Editing a nanobody against an Hpt domain protein

The target, an Hpt domain protein from Oceanospirillales: MLNLESLHEMVGNDPDMVKELLGQFIETTQDDMRNLQDAIAAGNTRDVAGLAHRIKGSCFVVGASQLAEFADLLERDGREDNASRFDDLSSKIAAEFQQVLNAIDKLR

The starting binder, a nanobody: EVQLVESGGGLVQAGGSLRLFCAASGFSVDDYLIAWLRQAPGKRREWVALIYGPDITLYADSVKDRFTISRDNAKNTVSLQMNSLKPEDTAIYFCARNGPSGRVLWGQGTQVTVSS

This is the structural model for those sequences.
């Protein structure tokens, strides 16, 4: 679920500035998601942890607390070299990110 | 006490450079989104740059390629390197912290004046 209150407080309600920022956020996070899938396929648990950390940080842009929770779990698993939940957590992260994208699209 | 304190502002000639610093206390800058914003007289506050996650940075189009935001986790600071300054960059510059709760923590601001 999104919470855009802090984003609007920081950047105001100027649609062009909000659109610019969210566009950069979307592009960056989509790249991270692609790299995450590659890291999982490669068995690179350190890269998984780093990418999960990036995705967790991205959640502050749009206040996506559920996405942040899944990313936090994946980050901790990656730091512990524990790939047992990688497929499950990455699927949940992808589903939550799609919900974020849908919510952003409705703000148009 | 949770706070942000900006420094490094001043008067500079067009084409010059300044480096602003945002010192955080009461929390780690690595755990939050930190942004620089600016407000010129008579204008709305606008975002300039932000940093989050390990090193993800975003910039407003008006400052891209001239400004660089960076973070020093050991000193718990975020800085803004401003190059090729223009008179239209004249503003009070604020740093701000964002978080999942939606609350924004603001610094007091530091004045940057670019003379032509």
């Amino acid at each position: 679920m999104l919470n855009l209150e802090s984003l609007h407080e920081m950047v105001g309600n100027d649609p062009d500035m909000v659109k610019e920022l969210l566009g950069q956020f979307i592009e960056t996070t989509q790249d991270d998601m692609r790299n995450l899938q590659d890291a999982i396929a490669a068995g690179n648990t350190r890269d998984v942890a780093g990418l999960a950390h990036r995705i967790k940080g991205s959640c502050f842009v749009v206040g996506a607390s559920q996405l942040a929770e899944f990313a936090d779990l994946l980050e901790r698993d990656g730091r512990e070299d524990n790939a047992s939940r990688f497929d499950d957590l990455s699927s949940k992260i992808a589903a939550e990110f799609q919900q974020v994208l849908n919510a952003i699209d409705k703000l148009r | 006490e949770v706070q942000l304190v900006e420094s490094g502002g001043g008067l500079v000639q067009a084409g010059g450079s300044l480096r602003l610093f945002c010192a955080a206390s009461g929390f780690s800058v690595d755990d939050y989104l930190i942004a620089w914003l600016r407000q010129a007289p008579g204008k709305r506050r606008e975002w300039v740059a932000l940093i989050y996650g390990p090193d993800i940075t975003l910039y407003a189009d008006s400052v891209k390629d001239r400004f660089t935001i960076s973070r020093d986790n050991a000193k718990n600071t975020v800085s803004l390197q401003m190059n090729s300054l223009k008179p239209e960059d004249t503003a009070i510059y604020f740093c701000a912290r964002n978080g999942p709760s939606g609350r924004v923590l603001w610094g007091q601001g530091t004045q940057v004046t670019v003379s032509s």

Residues are numbered sequentially along each chain, not by an antibody scheme. Every structure and binding effect described here is a model prediction, not an experimental finding.

The site is largely helical. The target offers nonpolar side chains at Met10, Val11, Met17, Leu21, Phe60 and Val61, along with polar ones such as Ser6, Glu9, Glu20, Gln24, His53 and Arg54. The binder meets them with its three variable loops (CDR1, CDR2 and CDR3) and part of its framework. Each mutant is made from, and compared with, the best design so far, called the incumbent. Its edits carry forward only if it takes that place.

1. The Leu58Lys, Pro100Leu mutant should bind more tightly than the starting design, and becomes the incumbent. In CDR2, Leu58 lies against target Leu21 and Gln24; lysine keeps the Leu21 contact, hydrogen-bonds to Gln24 and forms a salt bridge with Glu20. In CDR3, Pro100 reaches only target Phe60, whereas the longer leucine also covers Gly63, Ser65 and Ala68. Either edit could account for the gain.

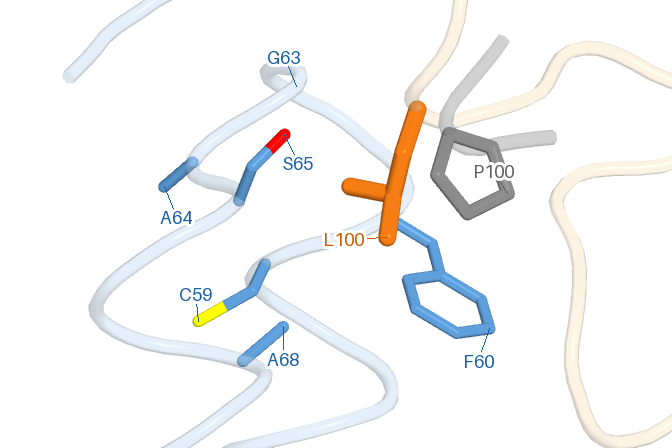
Pro100Leu near target Phe60, Gly63, Ser65 and Ala68, with the old side chain gray, the new one orange and target residues blue. These views use one predicted model apiece and draw its polar contacts as dashes; the discussion ignores those that don't recur across predictions.

2. With Asp31Thr and Leu50Lys in place, the target is predicted to be engaged far worse. The complex cannot be modelled reliably, so the new contacts are unknown. In the incumbent, Asp31 (CDR1) touches target Phe60 and Leu50 (CDR2) touches Leu21. Burying a charge against that leucine is a plausible cost.

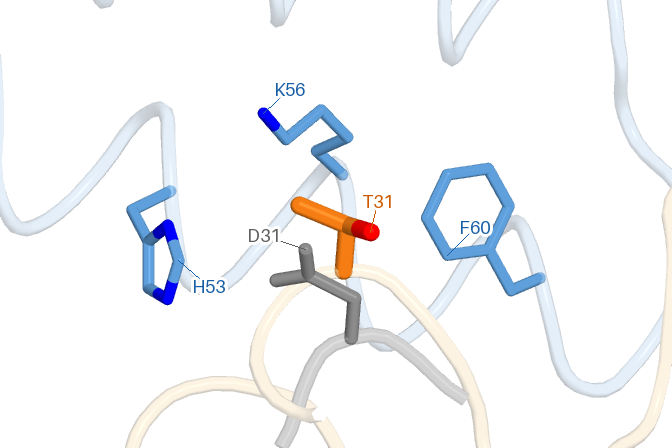
Asp31Thr with target His53, Lys56 and Phe60.

3. The expectation is that Leu33Ser with Ser101Ala greatly weakens binding. Leu33 (CDR1) rests on target Met10 and Val61, which the small, polar serine only grazes. Position 101 (CDR3) has little target contact before or after, so the lost nonpolar packing is the likelier cause.

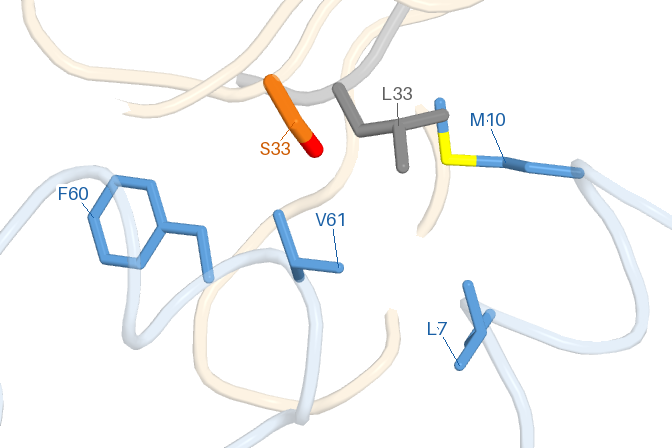
Leu33Ser with target Met10, Phe60 and Val61.

4. Introducing Arg97Val and Leu100Met into CDR3 leaves predicted affinity about unchanged, and the incumbent stays. Both residues at 97 merely brush target Met10. Methionine keeps target Phe60 but gives up Gly63, Ser65 and Ala68. New contacts elsewhere, including a hydrogen bond from binder Asp30 to target His53, may compensate.

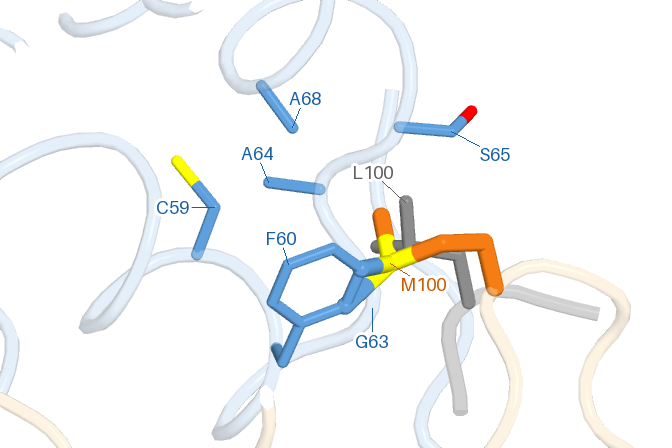
Leu100Met with target Phe60, Gly63, Ser65 and Ala68.

5. Asn98Pro and Arg103Gly, both in CDR3, make a stronger binder in the model, and this mutant becomes the incumbent. Proline gives up asparagine's hydrogen bond to the target Phe60 backbone, but nestles against both Met10 and Phe60. Arg103 scarcely reaches target Ser6, whereas Gly103 hydrogen-bonds to it through the backbone. A stiff proline and a flexible glycine may together shape the loop to this surface.

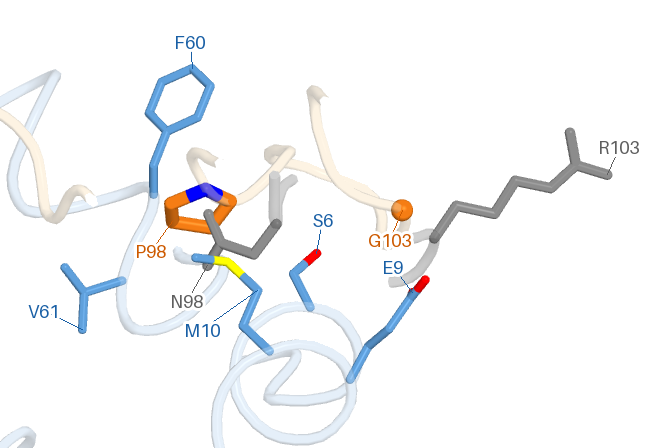
Asn98Pro and Arg103Gly with target Ser6, Met10 and Phe60.

6. The binder bearing Leu33Trp and Tyr52Phe is predicted to engage the target far less tightly than the incumbent does. Tryptophan leaves target Leu21 and spreads over Leu7, Met10, Val11, Phe60 and Val61. In CDR2, Phe52 lacks tyrosine's hydroxyl and trades target Phe25 for Ser58. Binder Asp30 and Asp31 lose their hold on target Arg54, suggesting that the bulky tryptophan displaces CDR1 despite its added contacts.

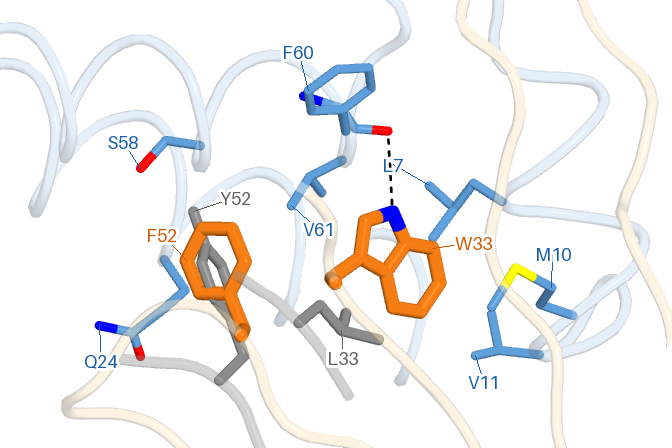
Leu33Trp and Tyr52Phe with target Met10, Gln24, Ser58, Phe60 and Val61.

7. The Pro54Asp, Ser101Tyr mutant should bind more tightly, and becomes the incumbent. Both old residues make only glancing contact. Asp54 in CDR2 forms a salt bridge with target Arg54, although binder Asp30 loses its own. Tyr101 is long enough to lie against target Ser65 and hydrogen-bond to Glu69. Both edits supply a complementary partner, and their shares cannot be separated.

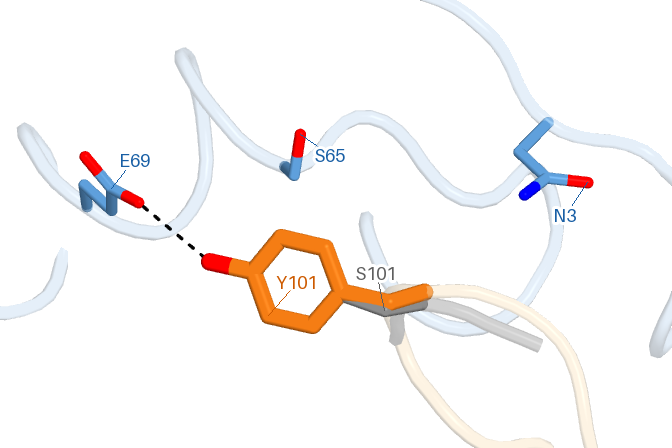
Ser101Tyr with target Asn3, Ser65 and Glu69.

8. With Gly99Thr and Gly102Thr in CDR3, the target is predicted to be engaged about as well as by the incumbent, which stays. Position 99 keeps its hydrogen bond to target Ser6, made through the backbone rather than a side chain. Position 102 still only skims target Asn3 and Glu5.

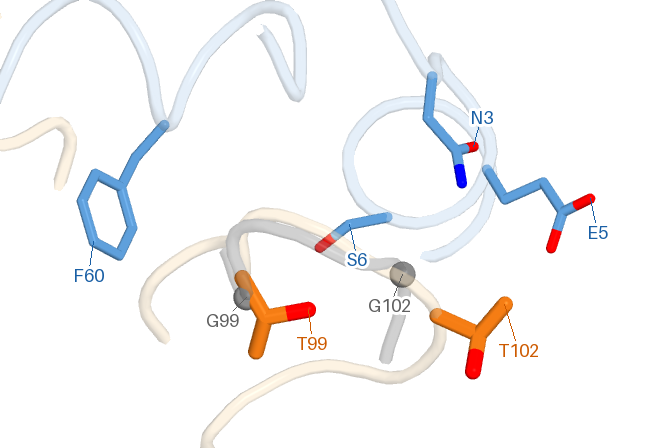
Gly99Thr and Gly102Thr with target Asn3, Glu5 and Ser6.

9. The expectation is that Tyr32Val with Leu100Phe greatly weakens binding. In CDR1, the shorter valine keeps target Phe60 but loses Gly57. Leu100 spans target Cys59, Phe60, Gly63, Ser65 and Ala68, while phenylalanine reaches only Phe60. The rigid ring may fit poorly, but methionine loses similar contacts without penalty in mutant 4, so Val32 may share the blame.

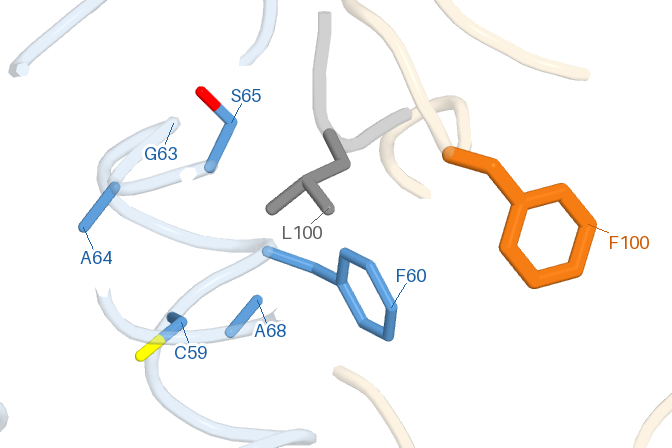
Leu100Phe with target Cys59, Phe60, Gly63, Ser65 and Ala68.

10. Introducing Pro98Leu and Val104Leu into CDR3 sharply lowers predicted affinity. Leu98 leaves target Met10 and Phe60 for Ser6, Leu7 and Val61. Leu104 keeps target Glu9 and Met10 but loses Ser6. The larger side chains probably disturb the seating of the loop.

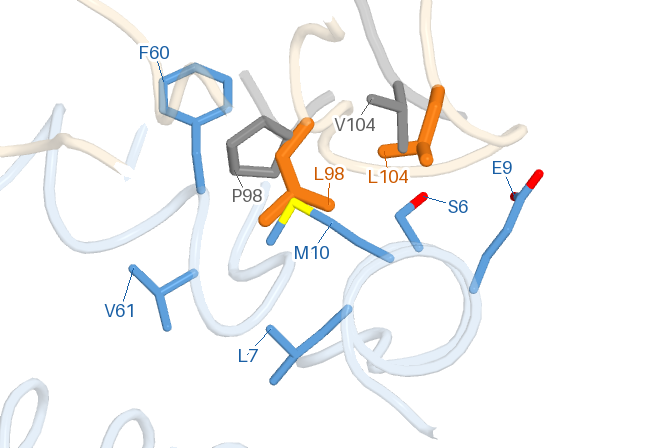
Pro98Leu and Val104Leu with target Ser6, Leu7, Glu9, Met10, Phe60 and Val61.

11. Gly99Asp and Gly103Arg leave a much weaker binder in the model. Position 99 loses its backbone hydrogen bond to target Ser6, while the restored Arg103 keeps the one made by glycine. Binder Asp31 moves from target His53 and Arg54 to Lys56. Aspartate may be unwelcome near Phe60, or arginine may undo part of the gain in mutant 5.

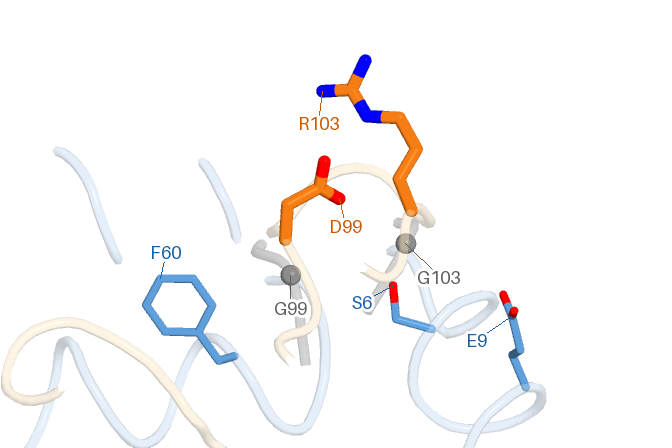
Gly99Asp and Gly103Arg with target Ser6, Glu9 and Phe60.

12. The binder bearing Pro98Ile and Leu100Ser is predicted to engage the target far less tightly. Like Leu98, isoleucine abandons target Phe60 and moves toward Ser6 and Leu7. Ser100 retains only Phe60 from leucine's patch. Both edits plausibly loosen the nonpolar cover around this target residue.

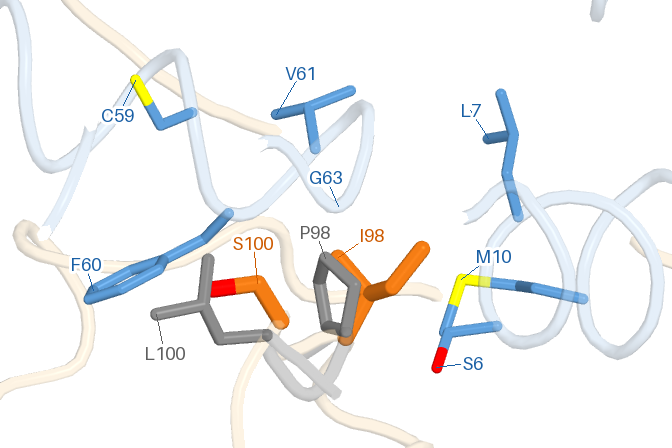
Pro98Ile and Leu100Ser with target Ser6, Leu7, Met10 and Phe60.

13. The Asp31Glu, Ile56Asn mutant should bind less tightly than the incumbent. Glutamate preserves aspartate's contact with target His53 and salt bridge with Arg54. In CDR2, the polar asparagine largely withdraws from target Gln24, against which isoleucine sits. Binder Tyr52 also loses target Phe25 and its hydrogen bond to Ser58, so the cost appears to lie in CDR2.

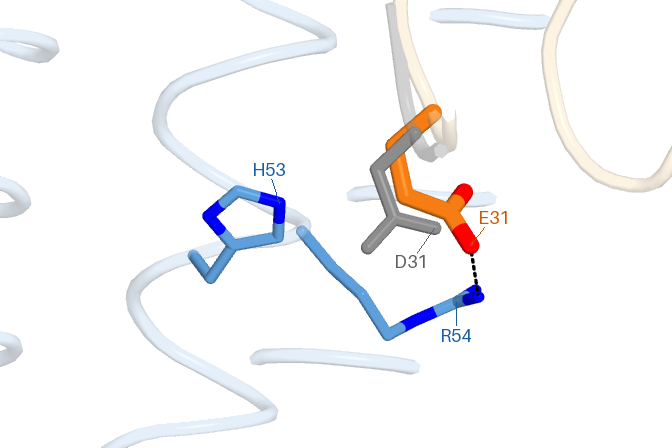
Asp31Glu with target His53 and Arg54.

14. With Leu50Val and Tyr101Trp in place, the target is predicted to be engaged worse. The shorter valine keeps target Met17 and gains Val11, but loses Leu21. Tryptophan still lies against target Ser65 but, lacking the hydroxyl, drops the hydrogen bond to Glu69. Either loss could matter.

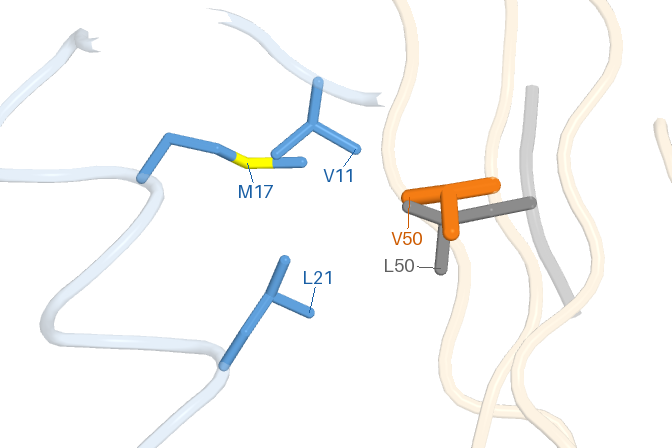
Leu50Val with target Val11, Met17 and Leu21.

15. The expectation is that Asp30Tyr with Gly99Gln leaves binding about unchanged, so the incumbent stays. In CDR1, tyrosine gives up aspartate's hydrogen bond to target His53 and finds no lasting partner, suggesting that this bond is dispensable. Gln99 retains the backbone hydrogen bond to target Ser6.

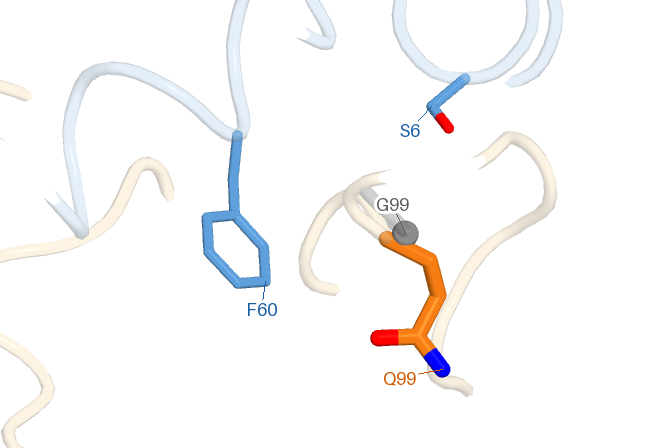
Gly99Gln with target Ser6 and Phe60.

16. Introducing Gly99Ile and Val104His sharply lowers predicted affinity. Ile99 keeps the backbone bond to target Ser6. His104 keeps valine's contacts with target Ser6, Glu9 and Met10, and adds a hydrogen bond to the Ser6 backbone. These contacts do not explain the drop, though binder Tyr52 loses target Ser58 and binder Leu100 loses Cys59, hinting at a wider shift.

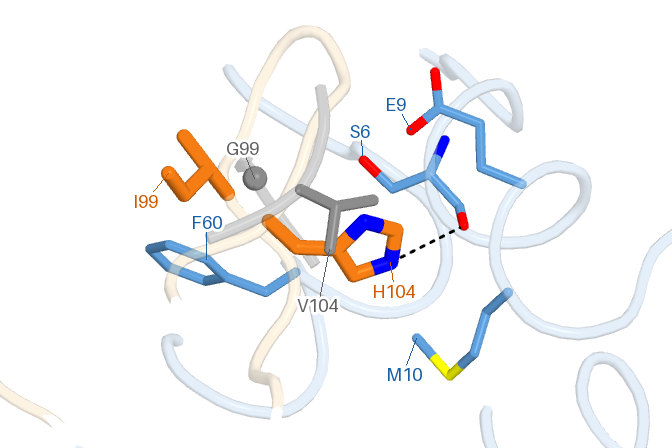
Gly99Ile and Val104His with target Ser6, Glu9, Met10 and Phe60.

17. Arg97Lys and Leu100Val leave a much weaker binder in the model. Arg97 leans on target Phe60 in this incumbent, whereas lysine only brushes Met10. Valine loses leucine's patch and scarcely meets even Phe60. It is probably too short, and both edits draw CDR3 away from the same ring.

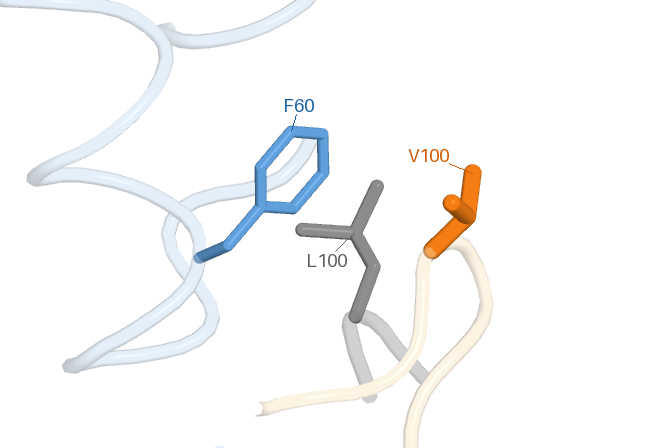
Leu100Val with target Phe60, the old binder laid onto the new pose.

The best design overall is mutant 7, which carries Pro54Asp, Leu58Lys, Asn98Pro, Pro100Leu, Ser101Tyr and Arg103Gly. It has a confidently modelled interface and is predicted to bind far better than the starting design.

Its sequence: EVQLVESGGGLVQAGGSLRLFCAASGFSVDDYLIAWLRQAPGKRREWVALIYGDDITKYADSVKDRFTISRDNAKNTVSLQMNSLKPEDTAIYFCARPGLYGGVLWGQGTQVTVSS

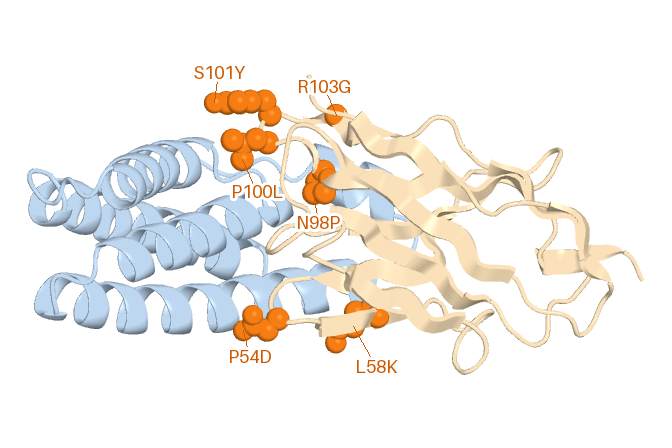
The whole final complex, with the target pale blue, the binder pale orange and side chains that differ from the start as orange spheres.

Because the edits come in pairs, preferences at single positions remain inferences. The predictions favor closely fitted nonpolar side chains over the target's hydrophobic face: binder Leu33 against Leu21 and Val61, Leu50 against Met17 and Leu21, Pro98 against Met10 and Phe60, and Val104 against Met10. Position 100 suits a long, flexible nonpolar residue beside target Phe60, either leucine or methionine. Binder Tyr32, Tyr52 and Ile56 appear worth keeping.

Around that core, the predictions favor complementary polar partners: acidic binder residues at 31 and 54 for target Arg54, Lys58 for Glu20, and Tyr101 for Glu69. The CDR3 backbone at 99 and Gly103 holds target Ser6. Positions 30 and 102 seem tolerant, and 99 accepts threonine or glutamine.

The models argue against a much smaller or larger residue at 33, a charged or shortened one at 50, leucine or isoleucine at 98, and a short or aromatic one at 100. Mutants with added bulk at 104, or with aspartate or isoleucine at 99, also fare poorly. Extra contacts are not enough to improve predicted binding when the rest of the interface shifts.